# Substitutions in a minibinder against BUD23

The target is BUD23 rRNA methyltransferase and ribosome maturation factor.

Target sequence: MKPIISCSSQSICCFFSVVHSRMIEIQTQMSERAVELLNLPEGQPCFLLDVGCGSGLSGDYLSEEGHYWVGVDISNAMLDVALDREVEGDLLLGDMGQGMPFRPGTFDGCIR

Starting binder sequence: RPFRTRKRLLSYSPDSATILYTFYDRQGRVVRERILDLDLSRIPGLEGYFWLYPEDDDDAEPERVRPRRQ

All structures and binding effects described here are predicted, not measured.

## Step 1

Q: Binder loop residue L46 rests against target P101, while Y53, also in a loop, makes no lasting contact. What do L46Y and Y53K do together?

A: They are predicted to stabilize the complex, and this variant becomes the incumbent, the best design so far. Y46 keeps P101, reaches target L93, G94 and D95, and hydrogen-bonds to the G99 backbone. Its ring and hydroxyl may help, but neither substitution is tested alone.

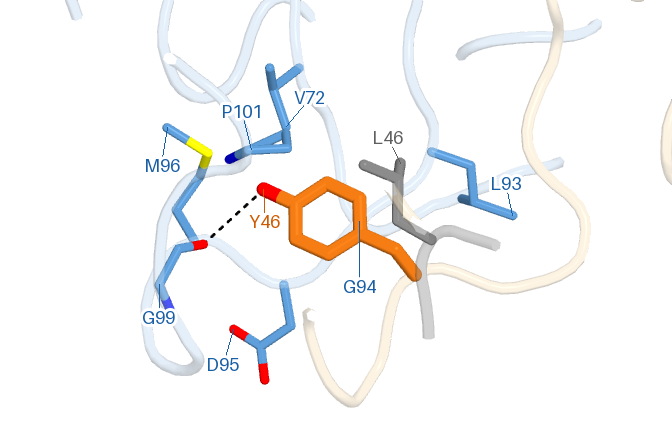
L46Y near target L93, G94, D95, G99 and P101, with the old side chain gray, the new one orange and target residues blue. These views use one predicted model apiece and draw its polar contacts as dashes; the discussion ignores those that don't recur across predictions.

## Step 2

Q: K7, on the binder's first strand, hydrogen-bonds to target Y68 and forms a salt bridge with D90. How does K7Q fare?

A: Predicted binding is about the same, so the incumbent stays. Q7 hydrogen-bonds to both residues, which may offset the lost charge pairing.

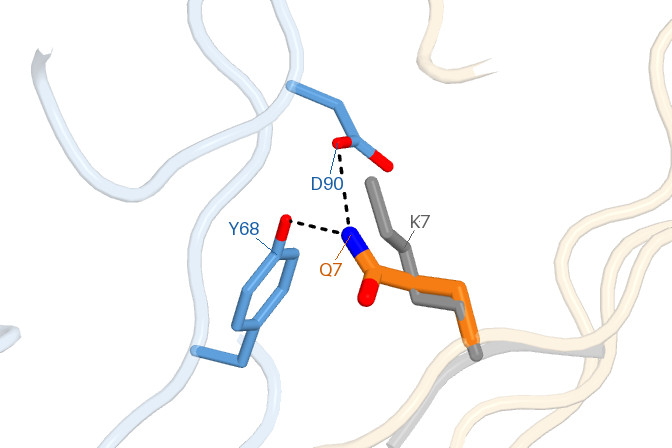
K7Q beside target Y68 and D90.

## Step 3

Q: On the same strand, T5 lies against target Y68. What follows from T5V?

A: The modelled interface deteriorates, and T5 is kept. Valine still touches Y68, but binder R1 and P2 lose contacts with target S63, E64 and E65. Since the side chains are similar in size, threonine's hydroxyl may help position the binder's N-terminus.

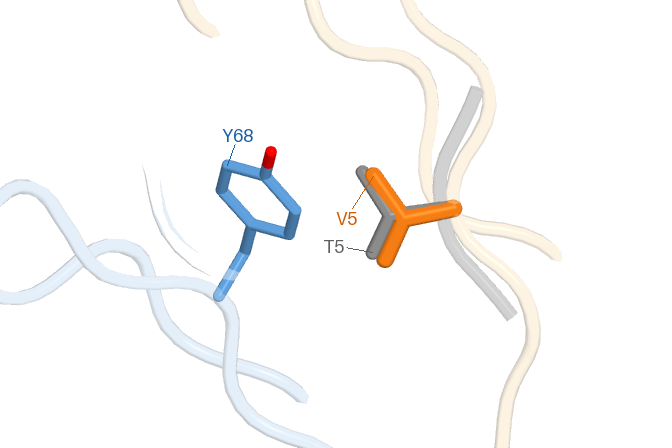
T5V beside target Y68.

## Step 4

Q: P67, on the binder's fifth strand, has no steady target partner. What does P67I do?

A: The variant is predicted to bind better and becomes the incumbent. I67 also stays off the target, but among other shifts, binder D39 gains a backbone hydrogen bond with target P101, and L36 meets target T106. Isoleucine suits strands better than proline, so the benefit may come through the binder's fold.

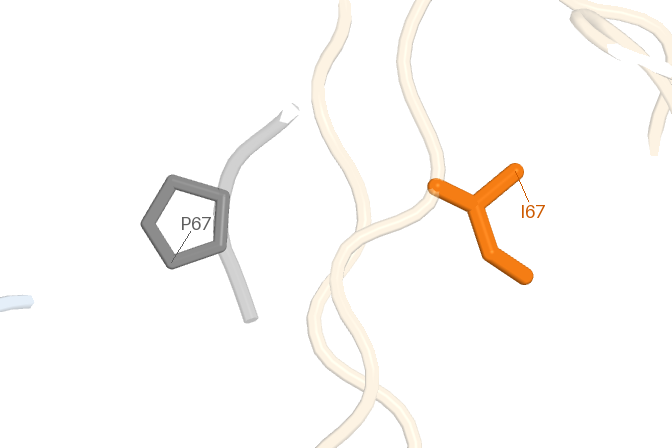
P67I, with the old binder laid onto the new pose and no target residue near enough to draw.

## Step 5

Q: I35, on the binder's third strand, only grazes target T106. Does I35R make a difference?

A: Hardly any is predicted, and the incumbent stands. Arginine likewise just brushes T106, apparently finding no partner for its charge.

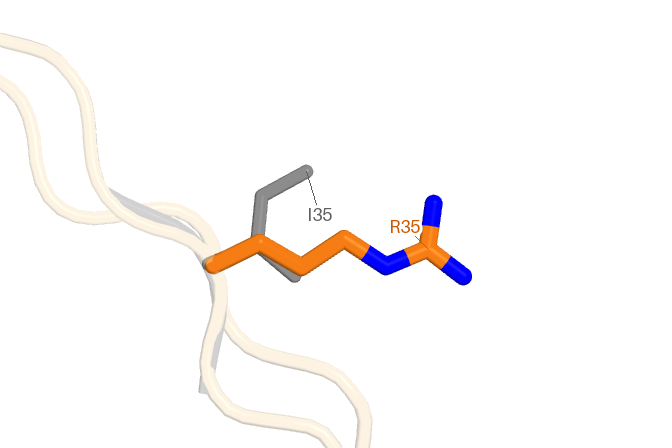
I35R, with no target residue near enough to draw.

## Step 6

Q: The binder's terminal R1 contacts target S63 and pairs with E88. Third-strand R32 hydrogen-bonds to target Q44 and the P45 backbone, touches C46 and pairs with D108. What about R1Q with R32H?

A: The modelled interface holds level, and neither is adopted. Q1 has no lasting contact, while H32 keeps only the bond to P45. Both salt bridges therefore seem dispensable here.

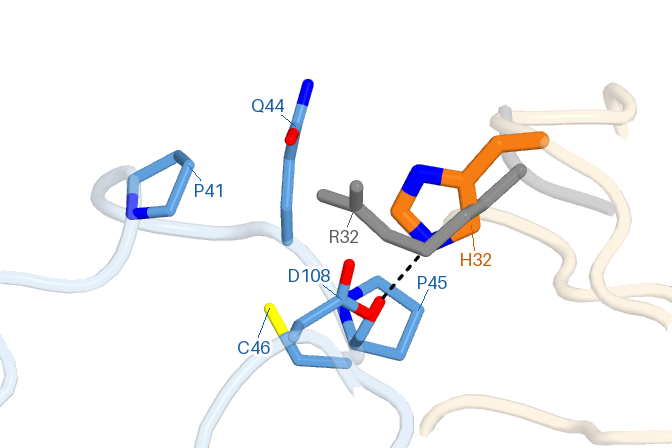
R32H among target Q44, P45, C46 and D108.

## Step 7

Q: The binder's fourth-strand E47 pairs backbone to backbone with target L93. Fifth-strand R64 touches target L83 and hydrogen-bonds to the V87 and G89 backbones. What comes of E47L with R64V?

A: The pair is predicted to destabilize the complex greatly and is dropped. L47 touches L93 and V64 touches L83, but those hydrogen bonds disappear. Weaker strand pairing may contribute, although this step cannot separate the two substitutions.

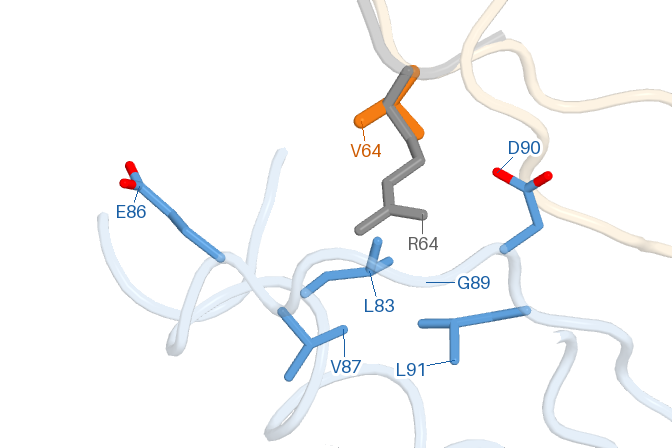
R64V near target L83, V87 and G89.

## Step 8

Q: Binder K7 still engages target Y68 and D90. Y46 covers target L92, G94, D95 and P101 and bonds to the D95, M96 and G99 backbones. How does K7Q fare alongside Y46L?

A: The modelled interface improves, and both enter the incumbent. Q7 hydrogen-bonds to Y68 and D90, while the restored leucine sits against nonpolar L92 and P101. Tyrosine's hydrogen bonds thus appear unnecessary. K7Q alone was neutral in an earlier background, and the contacts do not clearly explain this gain.

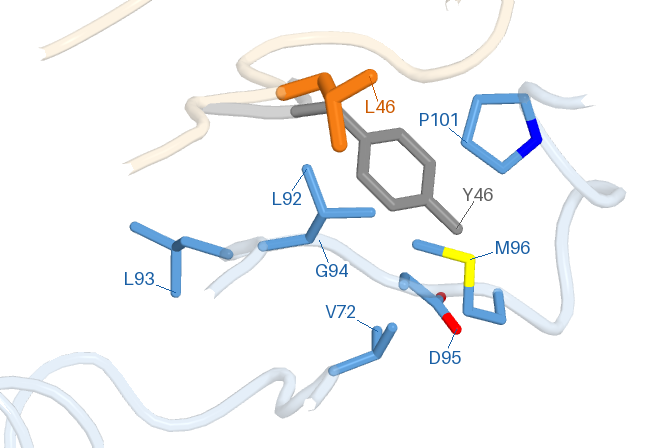
Y46L among target L92, G94, D95, M96 and P101.

## Step 9

Q: W51, on the binder's fourth strand, leans on target E86 and hydrogen-bonds to the V87 and E88 backbones, while its own backbone bonds to D90. What is the effect of W51N?

A: Predicted stability is essentially unchanged, so W51 stays. Asparagine keeps the E88 and D90 bonds and adds side-chain bonds to target Y68 and D90, perhaps compensating for the missing ring.

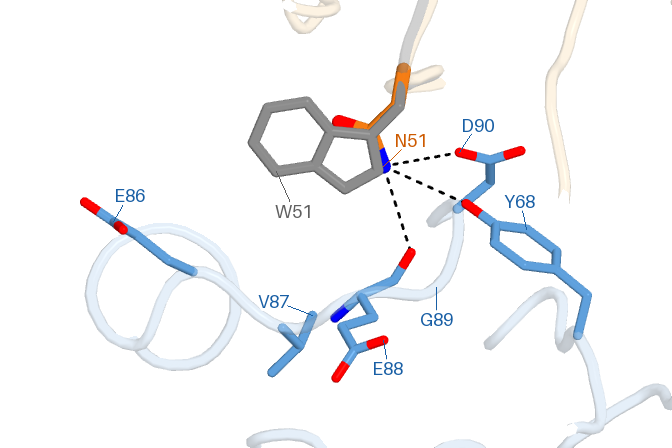
W51N near target Y68, E86, V87, E88 and D90.

## Step 10

Q: The binder's third-strand R34 lies on target F47, bonds to the G105 and T106 backbones and forms a salt bridge with D108. What happens with R34I?

A: The variant is predicted to bind about equally well and is not retained. I34 keeps only F47, suggesting that nonpolar contact is enough at this position.

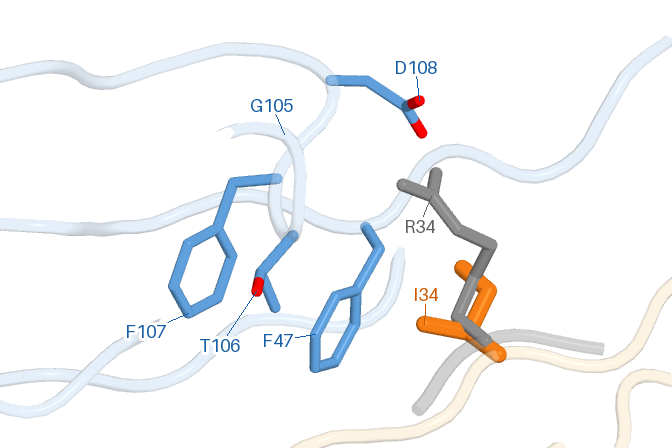
R34I near target F47, G105, T106 and D108.

## Step 11

Q: In the binder's loops, P2 touches target E65 and G66, and I43 touches target D95, M96 and P101. What do P2R and I43F bring?

A: The modelled interface is no better or worse, leaving the incumbent in place. R2 has no steady partner, while F43 lies against G99, M100 and P101. Binder R42 loses its contacts with that target loop, so gains and losses may cancel.

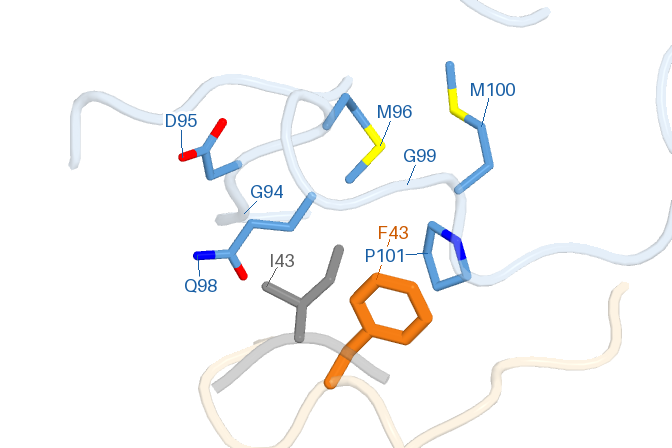
I43F beside target D95, M96, G99, M100 and P101.

## Step 12

Q: Binder I43 meets that same target loop, and R64 contacts target L83, V87 and G89. How do I43H and R64I compare?

A: They leave predicted binding about level and are set aside. H43 touches P101 and bonds to the target's G99 backbone, while I64 keeps only L83. Losing R64's hydrogen bonds seems tolerable, which points toward E47L as the likelier problem in step 7.

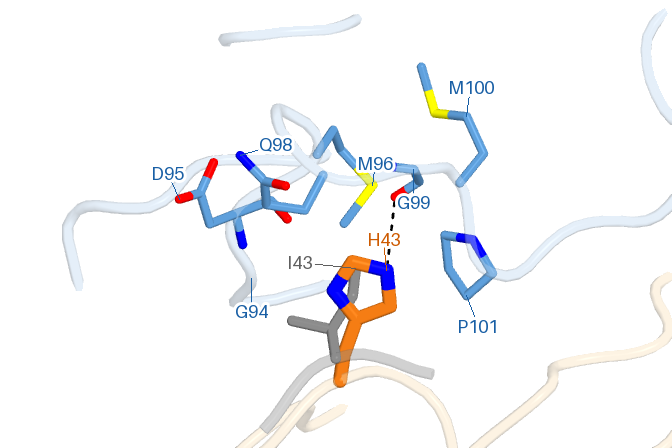
I43H beside target D95, M96, G99 and P101.

## Step 13

Q: Binder Q7 hydrogen-bonds to target Y68 and D90, and L46 rests on target L92 and P101. What results from Q7Y with L46V?

A: This variant is predicted to bind far worse and is discarded. Y7 touches Y68 without either hydrogen bond, V46 only skims target L92 and L93, and binder R1 loses contacts. A bulky ring may fit poorly at the polar site, and valine may be too short, but their effects are not separated.

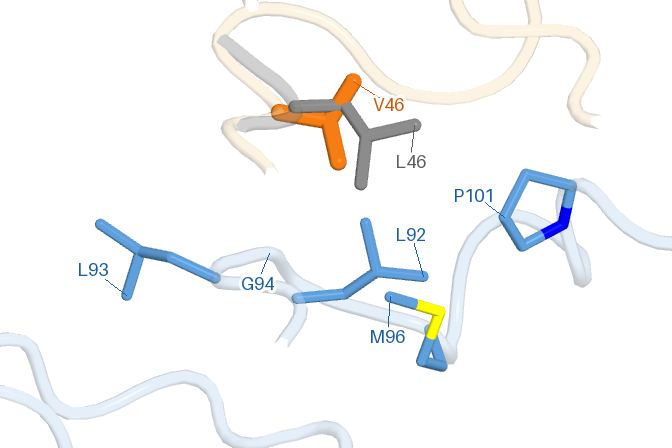
L46V near target L92, L93 and P101.

## Step 14

Q: Binder I43 contacts target D95, M96 and P101, whereas loop residue P54 has no steady partner. What if I43D and P54D are combined?

A: Little changes in predicted stability, and the incumbent remains. D43 only grazes D95, and D54 stays off the target. New contacts from binder L36, D39 and R42 may make up for the lost packing.

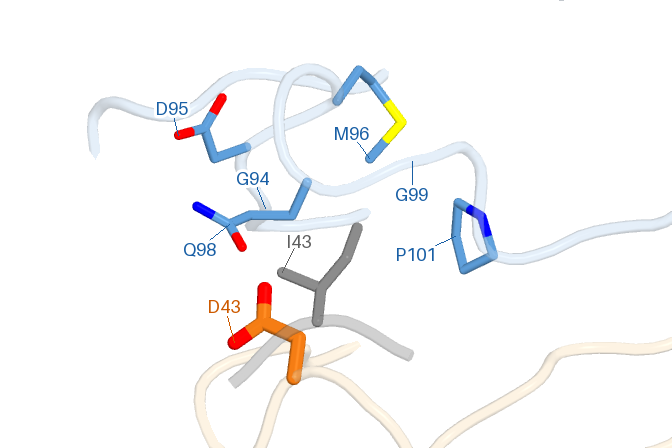
I43D near target D95, M96 and P101.

## Step 15

Q: Binder R32 engages target Q44, P45 and D108, while L46 touches target L92 and P101. Where does R32M with L46V lead?

A: The modelled interface comes out about even, so neither is kept. M32 lies against target P45 and C46 without a salt bridge, and V46 again makes only glancing contact. Valine's tolerance here suggests that Q7Y, alone or in combination, drives the loss in step 13.

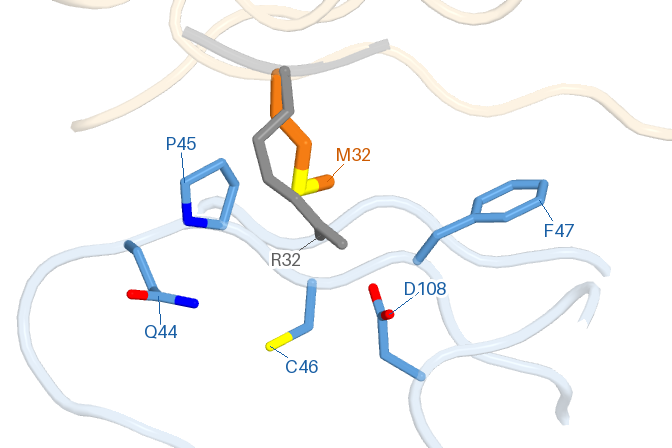
R32M among target Q44, P45, C46 and D108.

## Step 16

Q: The binder's second-strand F23 nestles against target P45, C46, F47 and Y68, while R64 contacts target L83, V87 and G89. What do F23M and R64T do?

A: Predicted binding is similar, and the incumbent is unchanged. M23 reaches the same residues as phenylalanine, probably because it too is large and nonpolar. T64 scarcely reaches L83.

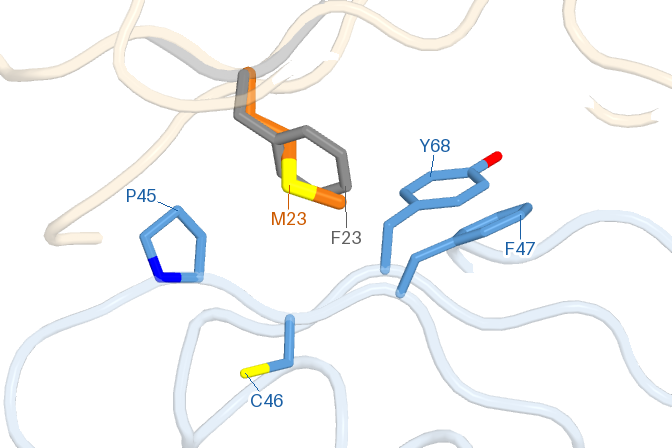
F23M against target P45, C46, F47 and Y68.

## What the predictions favor

The best design overall is the incumbent from step 8. It carries K7Q, Y53K and P67I, with leucine restored at 46, and is predicted to bind far better than the start, with a confidently modelled interface.

Final binder sequence: RPFRTRQRLLSYSPDSATILYTFYDRQGRVVRERILDLDLSRIPGLEGYFWLKPEDDDDAEPERVRIRRQ

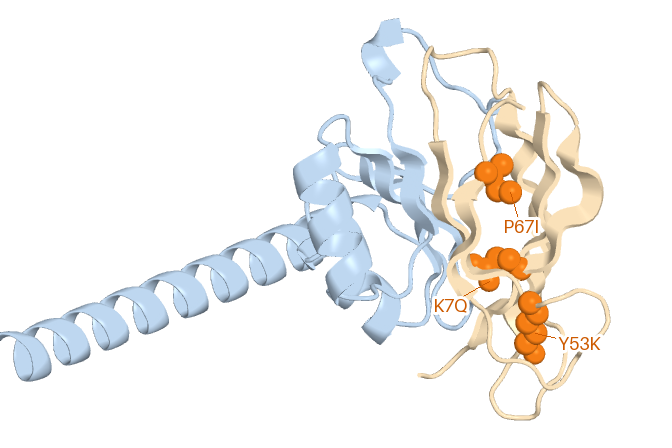
The final complex, with the target pale blue, the binder pale orange and side chains that differ from the start as orange spheres.

The predictions favor nonpolar cover for two target patches. Binder F3, Y21 and F23 cover the area around target P45, F47 and Y68, with methionine apparently acceptable at 23. Binder L36, L38, L46 and F50 cover the area around target L92, P101 and F102. Beside target Y68 and D90, polar side chains are favored: threonine at binder position 5, and glutamine or lysine at 7.

The favored design also pairs the backbones of binder D39, E47 and Y49 with target P101, L93 and L91, respectively. Away from the interface, isoleucine is preferred to proline at strand position 67.

Binder positions 32, 34, 35, 43, 51 and 64 accept other side chains, often tested in pairs, without predicted gain, and no tested salt bridge appears essential by itself. The predictions argue against T5V, Q7Y with L46V, and E47L with R64V. In those pairs, tyrosine at 7 and leucine at 47 are the likelier liabilities.